# Shaping a nanobody against a Corynebacterium MGMT family protein

The target was an MGMT family protein from Corynebacterium, possibly a single domain of it.

Target sequence: MPVIEQVLDFVDRIPAGQVATYGEIGHAVGCSARQVGRIMRDHGHQTNWWRVVRADGTSTVAEKARPHWITDGLPLTEKGVDLRRI

Starting nanobody: QVQLVESGGGLVQPGGSLRLSCAASGRPVFSDSNYKVAWFRQAPGQGLEAVATIVNKNGKIYYADSVKGRFTISRDNSKNTLYLQMNSLRAEDTAVYYCAALSTSSPDDTYWGQGTLVTVSS

Predicted complex (target, then binder):
């Protein structure tokens, strides 16, 4: 399976109430966090894209992601998802 | 060009009921599989809380623990309208209630209503 499809499939399998960091996804599928970031930017719009966050729980699209984080029941800080409480 | 308009808020005694409506115009966002549709609320001085959500793609419904068994989300796709039936209302349900259509495929396609106030007071 091509690495793009592996990343997108992984992201779509993240359930409500959970998130994954770019590094975690890269480790699971065998690519770098930066490559995951490029794949999500170019191809990720049809996936559970709001469930992918940076290592500190932030997101470049946090304003648009925040309603989804809330409906997922995720613990939040002012800047993102509170990864310590998951 | 999507607009969401809430109605049905007001003053009600504890134990009472209200039904909120949210009419959508433009596109049929409440039946579009690319959207998650929800009621949020915000009490004075508090953060935004998701009250009830429908995931359009698979029809799954989620409720906040604080409203389970008392509130029911529903929709009438022929009228492009989302509803929240609120029973057994409590003082802590006092808030501005917002309907929203949240794109699961594009971050920029998020639509919010203006809000409708629900006050639960003796």
């Amino acid at each position: 399976m091509p690495v793009i499809e592996q990343v997108l499939d992984f992201v779509d399998r993240i359930p409500a109430g959970q998130v994954a960091t770019y590094g975690e996804i890269g480790h699971a599928v065998g690519c770098s966090a930066r490559q995951v970031g490029r794949i999500m930017r170019d191809h990720g719009h049809q996936t559970n894209w709001w469930r992918v966050v940076r290592a500190d729980g932030t997101s470049t699209v946090a304003e648009k992601a925040r309603p989804h984080w809330i409906t997922d029941g995720l613990p939040l800080t002012e800047k993102g998802v509170d990864l310590r409480r998951i | 060009q999507v607009q969401l308009v809430e109605s049905g808020g007001g003053l009600v005694q504890p134990g009472g009921s209200l039904r909120l409506s949210c009419a959508a115009s433009g596109r049929p966002v409440f039946s579009d599989s690319n959207y998650k549709v929800a009621w949020f609320r915000q009490a004075p001085g508090q953060g935004l809380e998701a009250v009830a959500t429908i995931v359009n793609k698979n029809g799954k419904i989620y409720y906040a623990d604080s409203v389970k068994g008392r509130f029911t989300i529903s929709r009438d796709n022929s009228k492009n309208t989302l509803y929240l039936q609120m029973n057994s209302l409590r003082a802590e349900d006092t808030a501005v209630y917002y309907c929203a259509a949240l794109s699961t495929s594009s971050p920029d396609d998020t639509y919010w209503g203006q809000g409708t106030l629900v006050t639960v007071s003796s």

The site on the target combined a loop (H45, Q46, T47) with helical residues (W49, W50, K64, P67, H68, I70, T71, D72). Numbering runs sequentially along each chain and follows no antibody scheme. All structures and changes in binding described here were computed, with none measured at the bench.

In the starting model, nanobody framework residues F40, L48, A50 and W112 covered a patch formed by target P67, I70 and T71. K36 in CDR1 reached target H68, T71 and D72, while CDR3 lay against target W49, W50, K64, P67 and H68. Each variant was made from, and compared with, the best design up to that point, called the working design.

## 1. T104Y

The CDR3 replacement T104Y was predicted to be deleterious. Threonine had rested against target W50, and with tyrosine the nanobody could not be placed reliably. The larger ring may have been hard to accommodate.

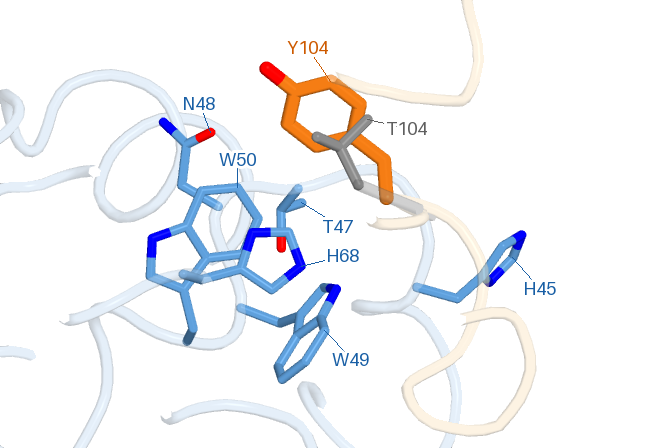
T104Y near target W49, W50 and H68, with the old side chain gray, the new one orange and target residues blue. Here and below, any dashes link polar atoms that lie close in one sampled model; only those that persist from model to model count as bonds in the text.

## 2. V55R

V55R, in CDR2, was expected to give a much weaker binder. Valine had made no lasting contact with the target, and the variant had no dependable binding geometry, so contacts did not explain the loss.

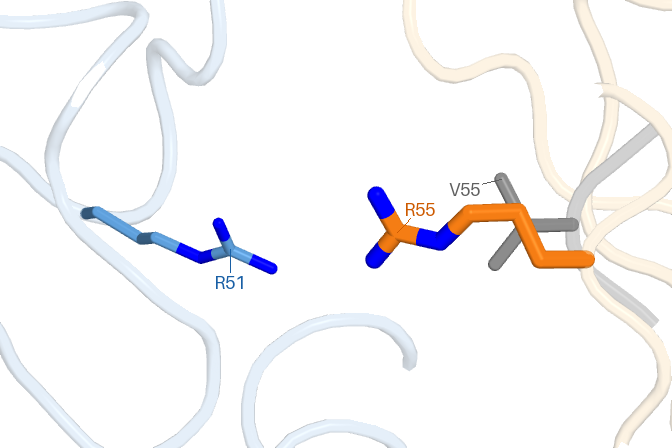
V55R shown with target R51.

## 3. T104P

In CDR3, T104P was predicted to destabilize the complex severely. Threonine had touched target W50, whereas the proline variant found no convincing fit. Proline restricts the backbone and lacks an amide hydrogen, either of which could have disturbed the loop.

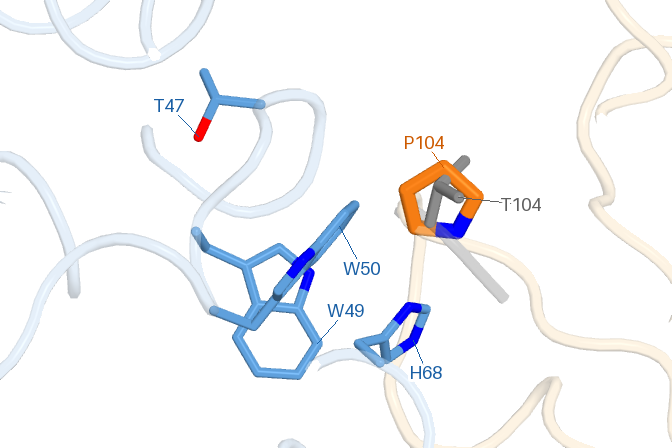
T104P shown with target T47, W49, W50 and H68.

## 4. K36R

The CDR1 replacement K36R was predicted to be strongly deleterious. Lysine had hydrogen-bonded to target H68 and T71 and formed a salt bridge with target D72, despite the like charge of target R51 nearby. Arginine left the nanobody's placement uncertain. Positive charge alone was evidently insufficient, and the broader guanidinium group may have fitted poorly.

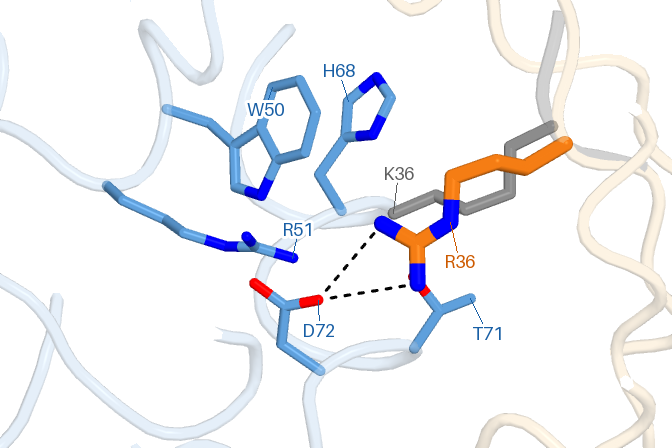
K36R shown with target R51, H68, T71 and D72.

## 5. N34H

N34H, in CDR1, was predicted to be neutral. Neither side chain engaged the target steadily. Elsewhere, nanobody S105 met target Q46 and nanobody S106 formed a backbone hydrogen bond with target H45, but with no net gain the starting sequence remained the working design.

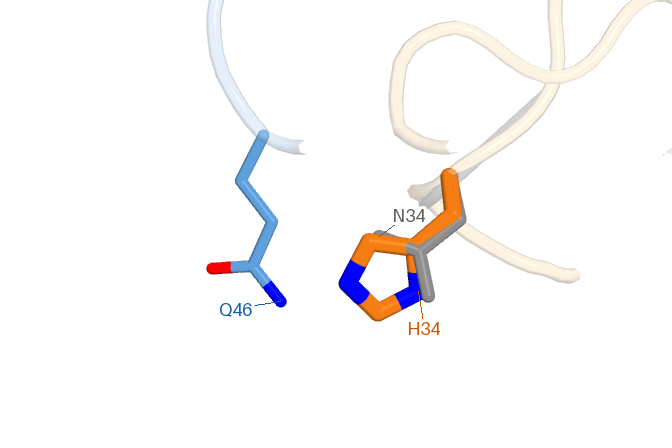
N34H shown with target Q46.

## 6. S103T

The CDR3 replacement S103T was predicted to be beneficial, and it entered the working design. Both residues made a backbone hydrogen bond to target H68, so the contact changes lay elsewhere. Nanobody S105 gained a hydrogen bond to target Q46, while nanobody S106 paired its backbone with that of target H45 and settled against target W49.

In exchange, nanobody T53 let go of target T71, and nanobody P107 left target W49 and K64. Threonine's branched side chain limits backbone freedom and may have favored this rearranged loop.

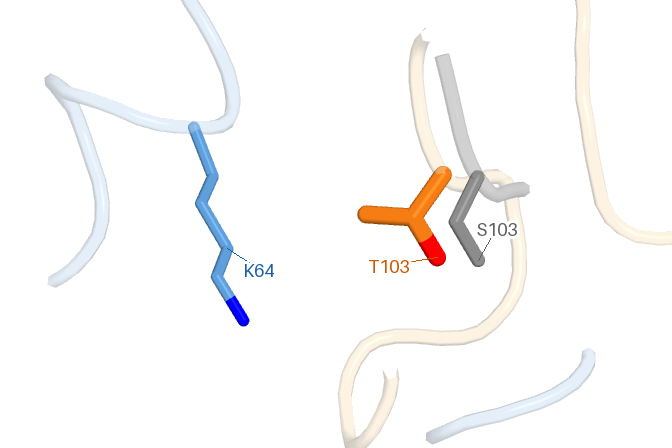
S103T shown with target K64.

## 7. S106E

With S106E in CDR3, the nanobody was expected to be a weaker binder. Serine had hydrogen-bonded to target H45 and K64 and lain against target H45 and W49. Glutamate only grazed H45, suggesting that a long, charged side chain was poorly suited to this aromatic surface.

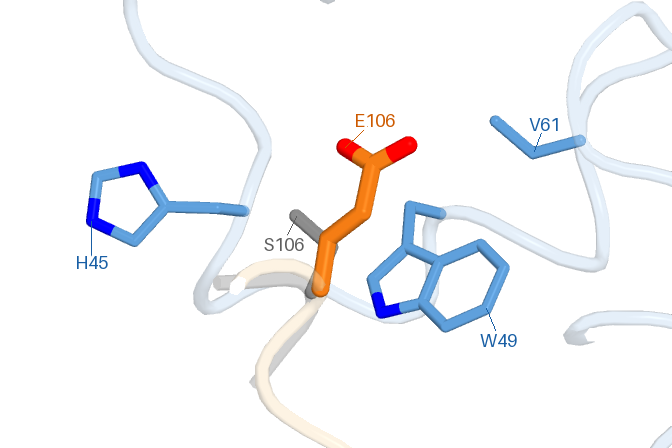
S106E shown with target H45, W49 and V61.

## 8. T103L

T103L, in CDR3, was predicted to destabilize the complex greatly. Threonine had made a backbone hydrogen bond to target H68, and no trustworthy arrangement emerged with leucine. Being larger and lacking a hydroxyl, leucine may not have supported the same loop shape.

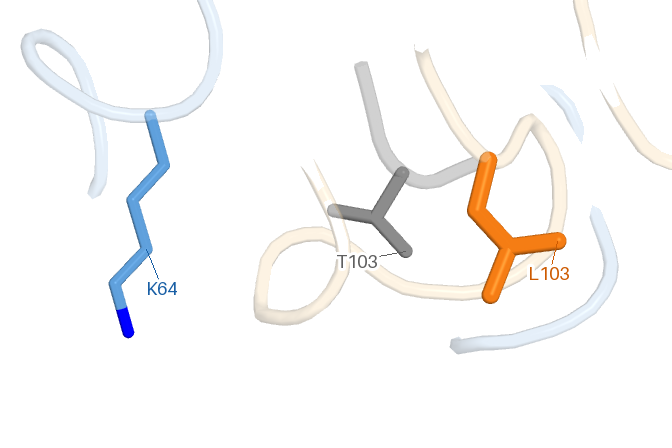
T103L shown with target K64.

## 9. T104I

A strongly deleterious effect was predicted for T104I in CDR3. In the working design, threonine touched target W50 and made a backbone hydrogen bond to target W49. The variant's binding mode was unresolved. Since isoleucine shares threonine's branching, the hydroxyl or the smaller size probably mattered.

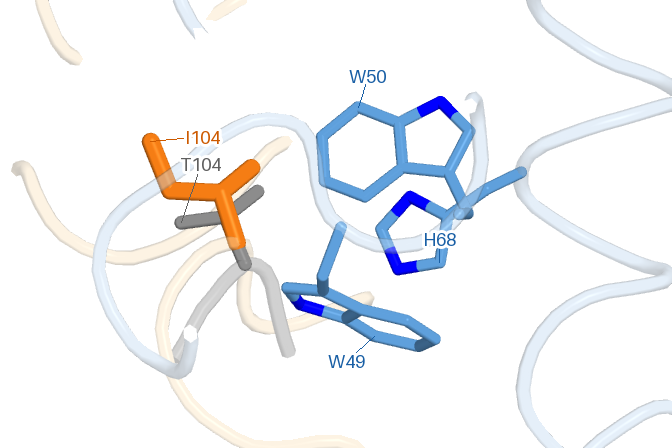
T104I shown with target W49, W50 and H68.

## 10. L102K

The CDR3 variant L102K was expected to be a far weaker binder. Leucine had nestled against target P67 and H68, and with lysine the complex could not be modelled with confidence. Burying a charge against those rings would plausibly be costly.

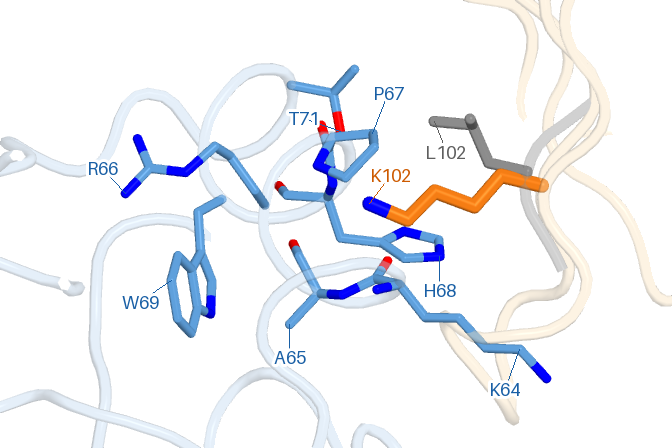
L102K laid onto the earlier design's pose, with target K64, P67, H68 and T71.

## 11. T104P

T104P, now in a CDR3 carrying T103, was predicted to be highly deleterious. No reliable geometry replaced threonine's contacts with target W49 and W50. The same result in two backgrounds suggested that proline itself conflicted with this loop.

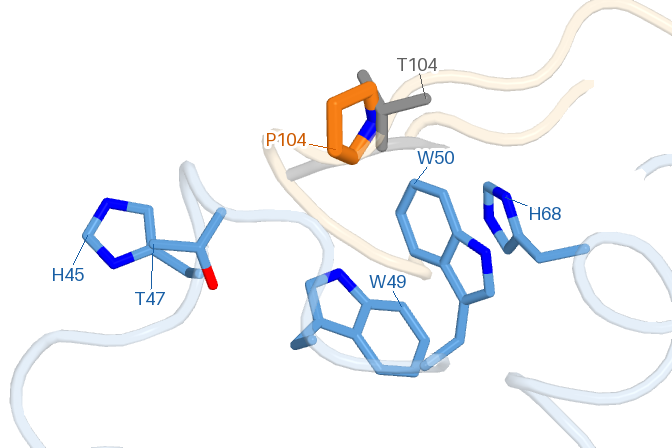
T104P shown with target H45, W49, W50 and H68.

## 12. P107I

The CDR3 replacement P107I was predicted to stabilize the complex and was carried forward alongside S103T. Isoleucine leaned on target H45 just as proline had, so the contacts offered no clear explanation. Releasing proline's backbone constraint while keeping a nonpolar side chain may have helped the loop settle.

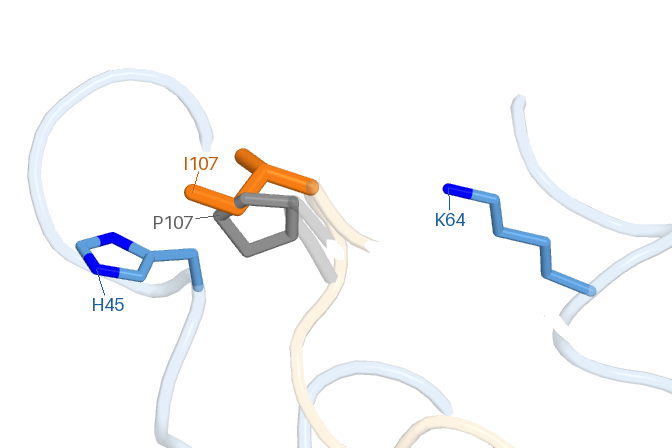
P107I shown with target H45 and K64.

## 13. S106I

S106I, in CDR3, was predicted to be neutral and was not kept. Isoleucine preserved the backbone hydrogen bonds to target H45 and K64 and the packing against target H45 and W49, and it also reached target V61. The position therefore accepted some bulk, which suggests that glutamate's difficulty lay in its charge or length.

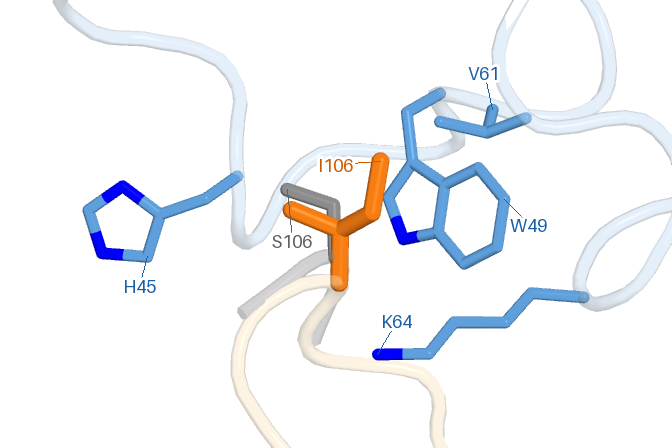
S106I shown with target H45, W49, V61 and K64.

## 14. T104F

A weaker binder was expected from T104F in CDR3. Phenylalanine retained the contacts with target W49 and W50 and added one with target H68, while nanobody K36 gained packing against target T71. However, nanobody L102 lost target H68, and nanobody A50 lost target I70. The ring may have won its place by displacing other parts of the interface.

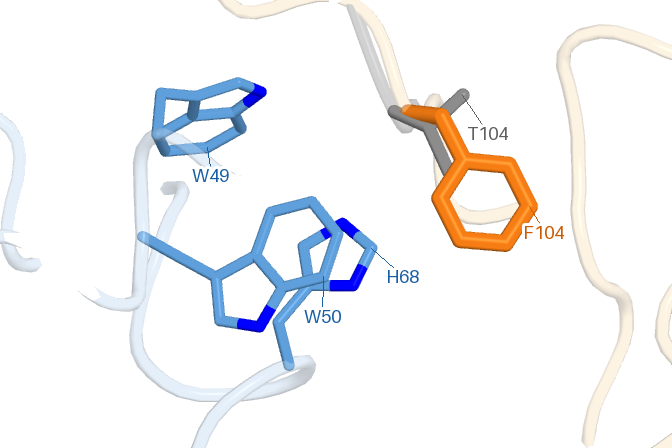
T104F shown with target W49, W50 and H68.

## 15. L102M

The CDR3 replacement L102M was predicted to leave stability about the same, and leucine stayed. Methionine kept target P67 but traded target H68 for T71.

Around target W49, a backbone hydrogen bond passed from nanobody T104 to S106, and packing passed from nanobody S106 to I107, which also reached target V61. Nanobody K36 stopped packing against target H68. With a similarly sized hydrophobic residue at 102, these shifts apparently balanced out.

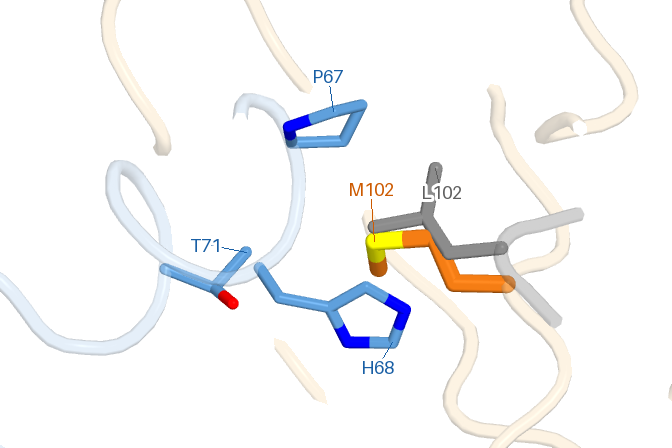
L102M shown with target P67, H68 and T71.

## 16. L102S

L102S, in CDR3, was predicted to be severely destabilizing. Leucine had covered target P67 and H68, whereas the serine variant had no well-defined position on the target. Together with the lysine and methionine variants, this pointed to a need for uncharged, hydrophobic bulk.

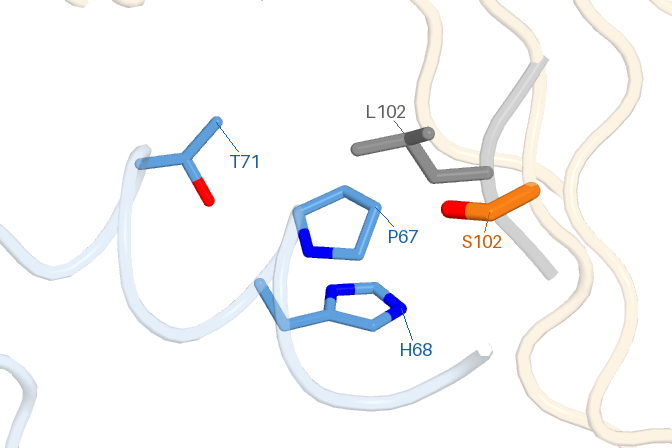
L102S laid onto the earlier design's pose, with target P67, H68 and T71.

## 17. K36N

In CDR1, K36N was predicted to be neutral, and lysine was retained. By this stage lysine hydrogen-bonded to target H68 and T71 and lay against H68, without its original salt bridge. Asparagine merely brushed H68, so lysine's charge and hydrogen bonds appeared dispensable in this background.

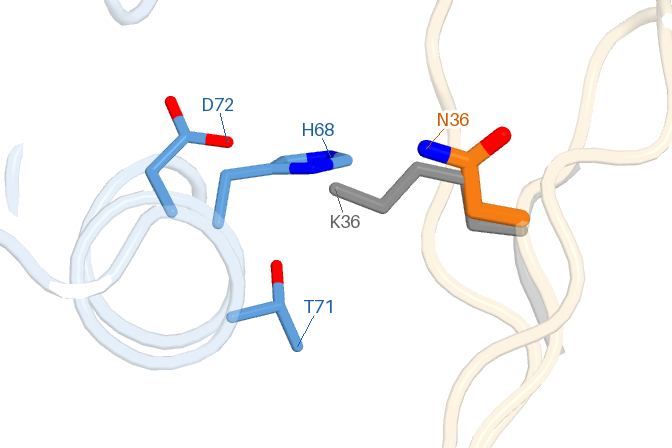
K36N shown with target H68, T71 and D72.

## 18. K36S

The CDR1 variant K36S was expected to be a much weaker binder. Serine held none of lysine's contacts with target H68 and T71, and framework F40 also lost touch with target T71. Because asparagine had been tolerated, the missing hydrogen bonds could not alone explain this. Serine may have been too small to support the surrounding packing.

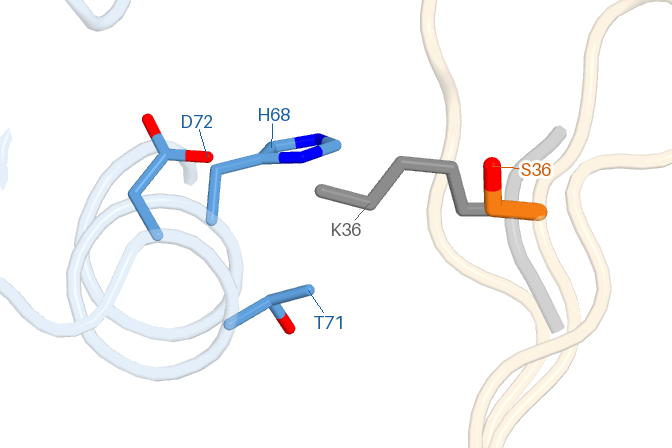
K36S shown with target H68, T71 and D72.

## 19. T103S

T103S, which restored the original serine in a CDR3 now carrying I107, was predicted to be strongly deleterious. The backbone hydrogen bond to target H68 survived, and nanobody I107 gained contacts with target W49 and K64. However, nanobody T104 lost its backbone bond to target W49, and nanobody S106 lost both its packing on that tryptophan and its backbone bond to target K64. This supported the inference that threonine acted by organizing its neighbors.

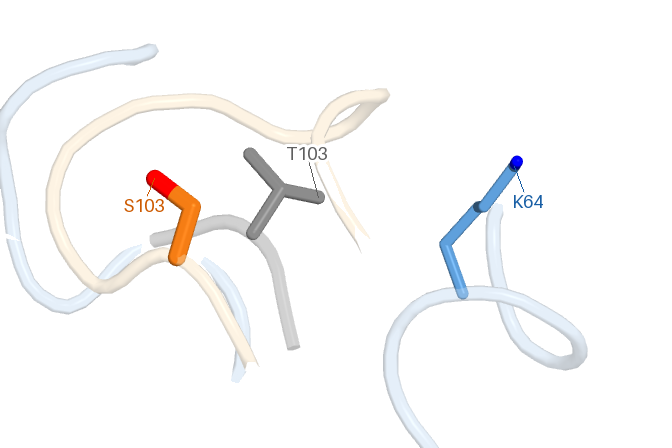
T103S shown with target K64.

## The final design and what the target wants

The best design overall was S103T/P107I. It was predicted to be a much stronger binder than the starting nanobody, with moderate confidence in the modelled interface.

Final sequence: QVQLVESGGGLVQPGGSLRLSCAASGRPVFSDSNYKVAWFRQAPGQGLEAVATIVNKNGKIYYADSVKGRFTISRDNSKNTLYLQMNSLRAEDTAVYYCAALTTSSIDDTYWGQGTLVTVSS

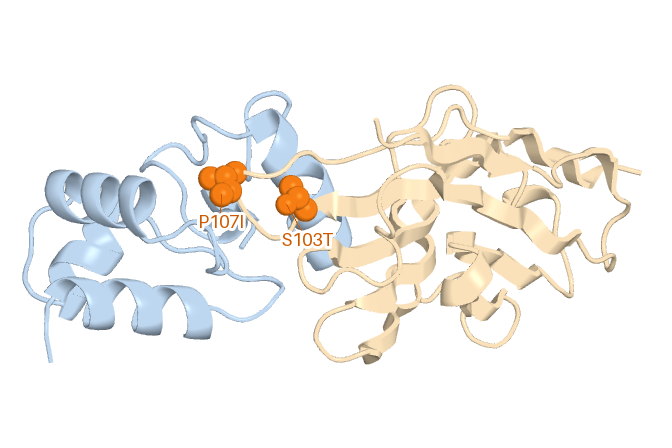
The final complex, with the target pale blue, the nanobody pale orange and the side chains changed by S103T/P107I as orange spheres.

The predictions favored hydrophobic cover over target P67, I70 and T71, supplied by nanobody F40, L48, A50 and W112, although these framework positions were never varied. Beside them, nanobody position 102 needed a sizeable nonpolar side chain such as leucine or methionine. Position 36, facing target H68, accepted lysine or asparagine.

Along target H45, Q46, W49, W50 and K64, the predictions favored a CDR3 shaped for hydrogen bonding, largely through the backbone. Threonine was preferred at nanobody positions 103 and 104, serine or isoleucine at 106, and isoleucine over proline at 107. Nanobody S105 bonded to target Q46, and nanobody D108 made a backbone bond to target K64.

The nanobody choices predicted to weaken binding were arginine or serine at 36, arginine at 55, lysine or serine at 102, leucine or serine at 103, proline or bulkier side chains at 104, and glutamate at 106. Overall, the modelled gains seemed to come from tuning the shape of CDR3, while extra contact from a larger side chain was not enough by itself.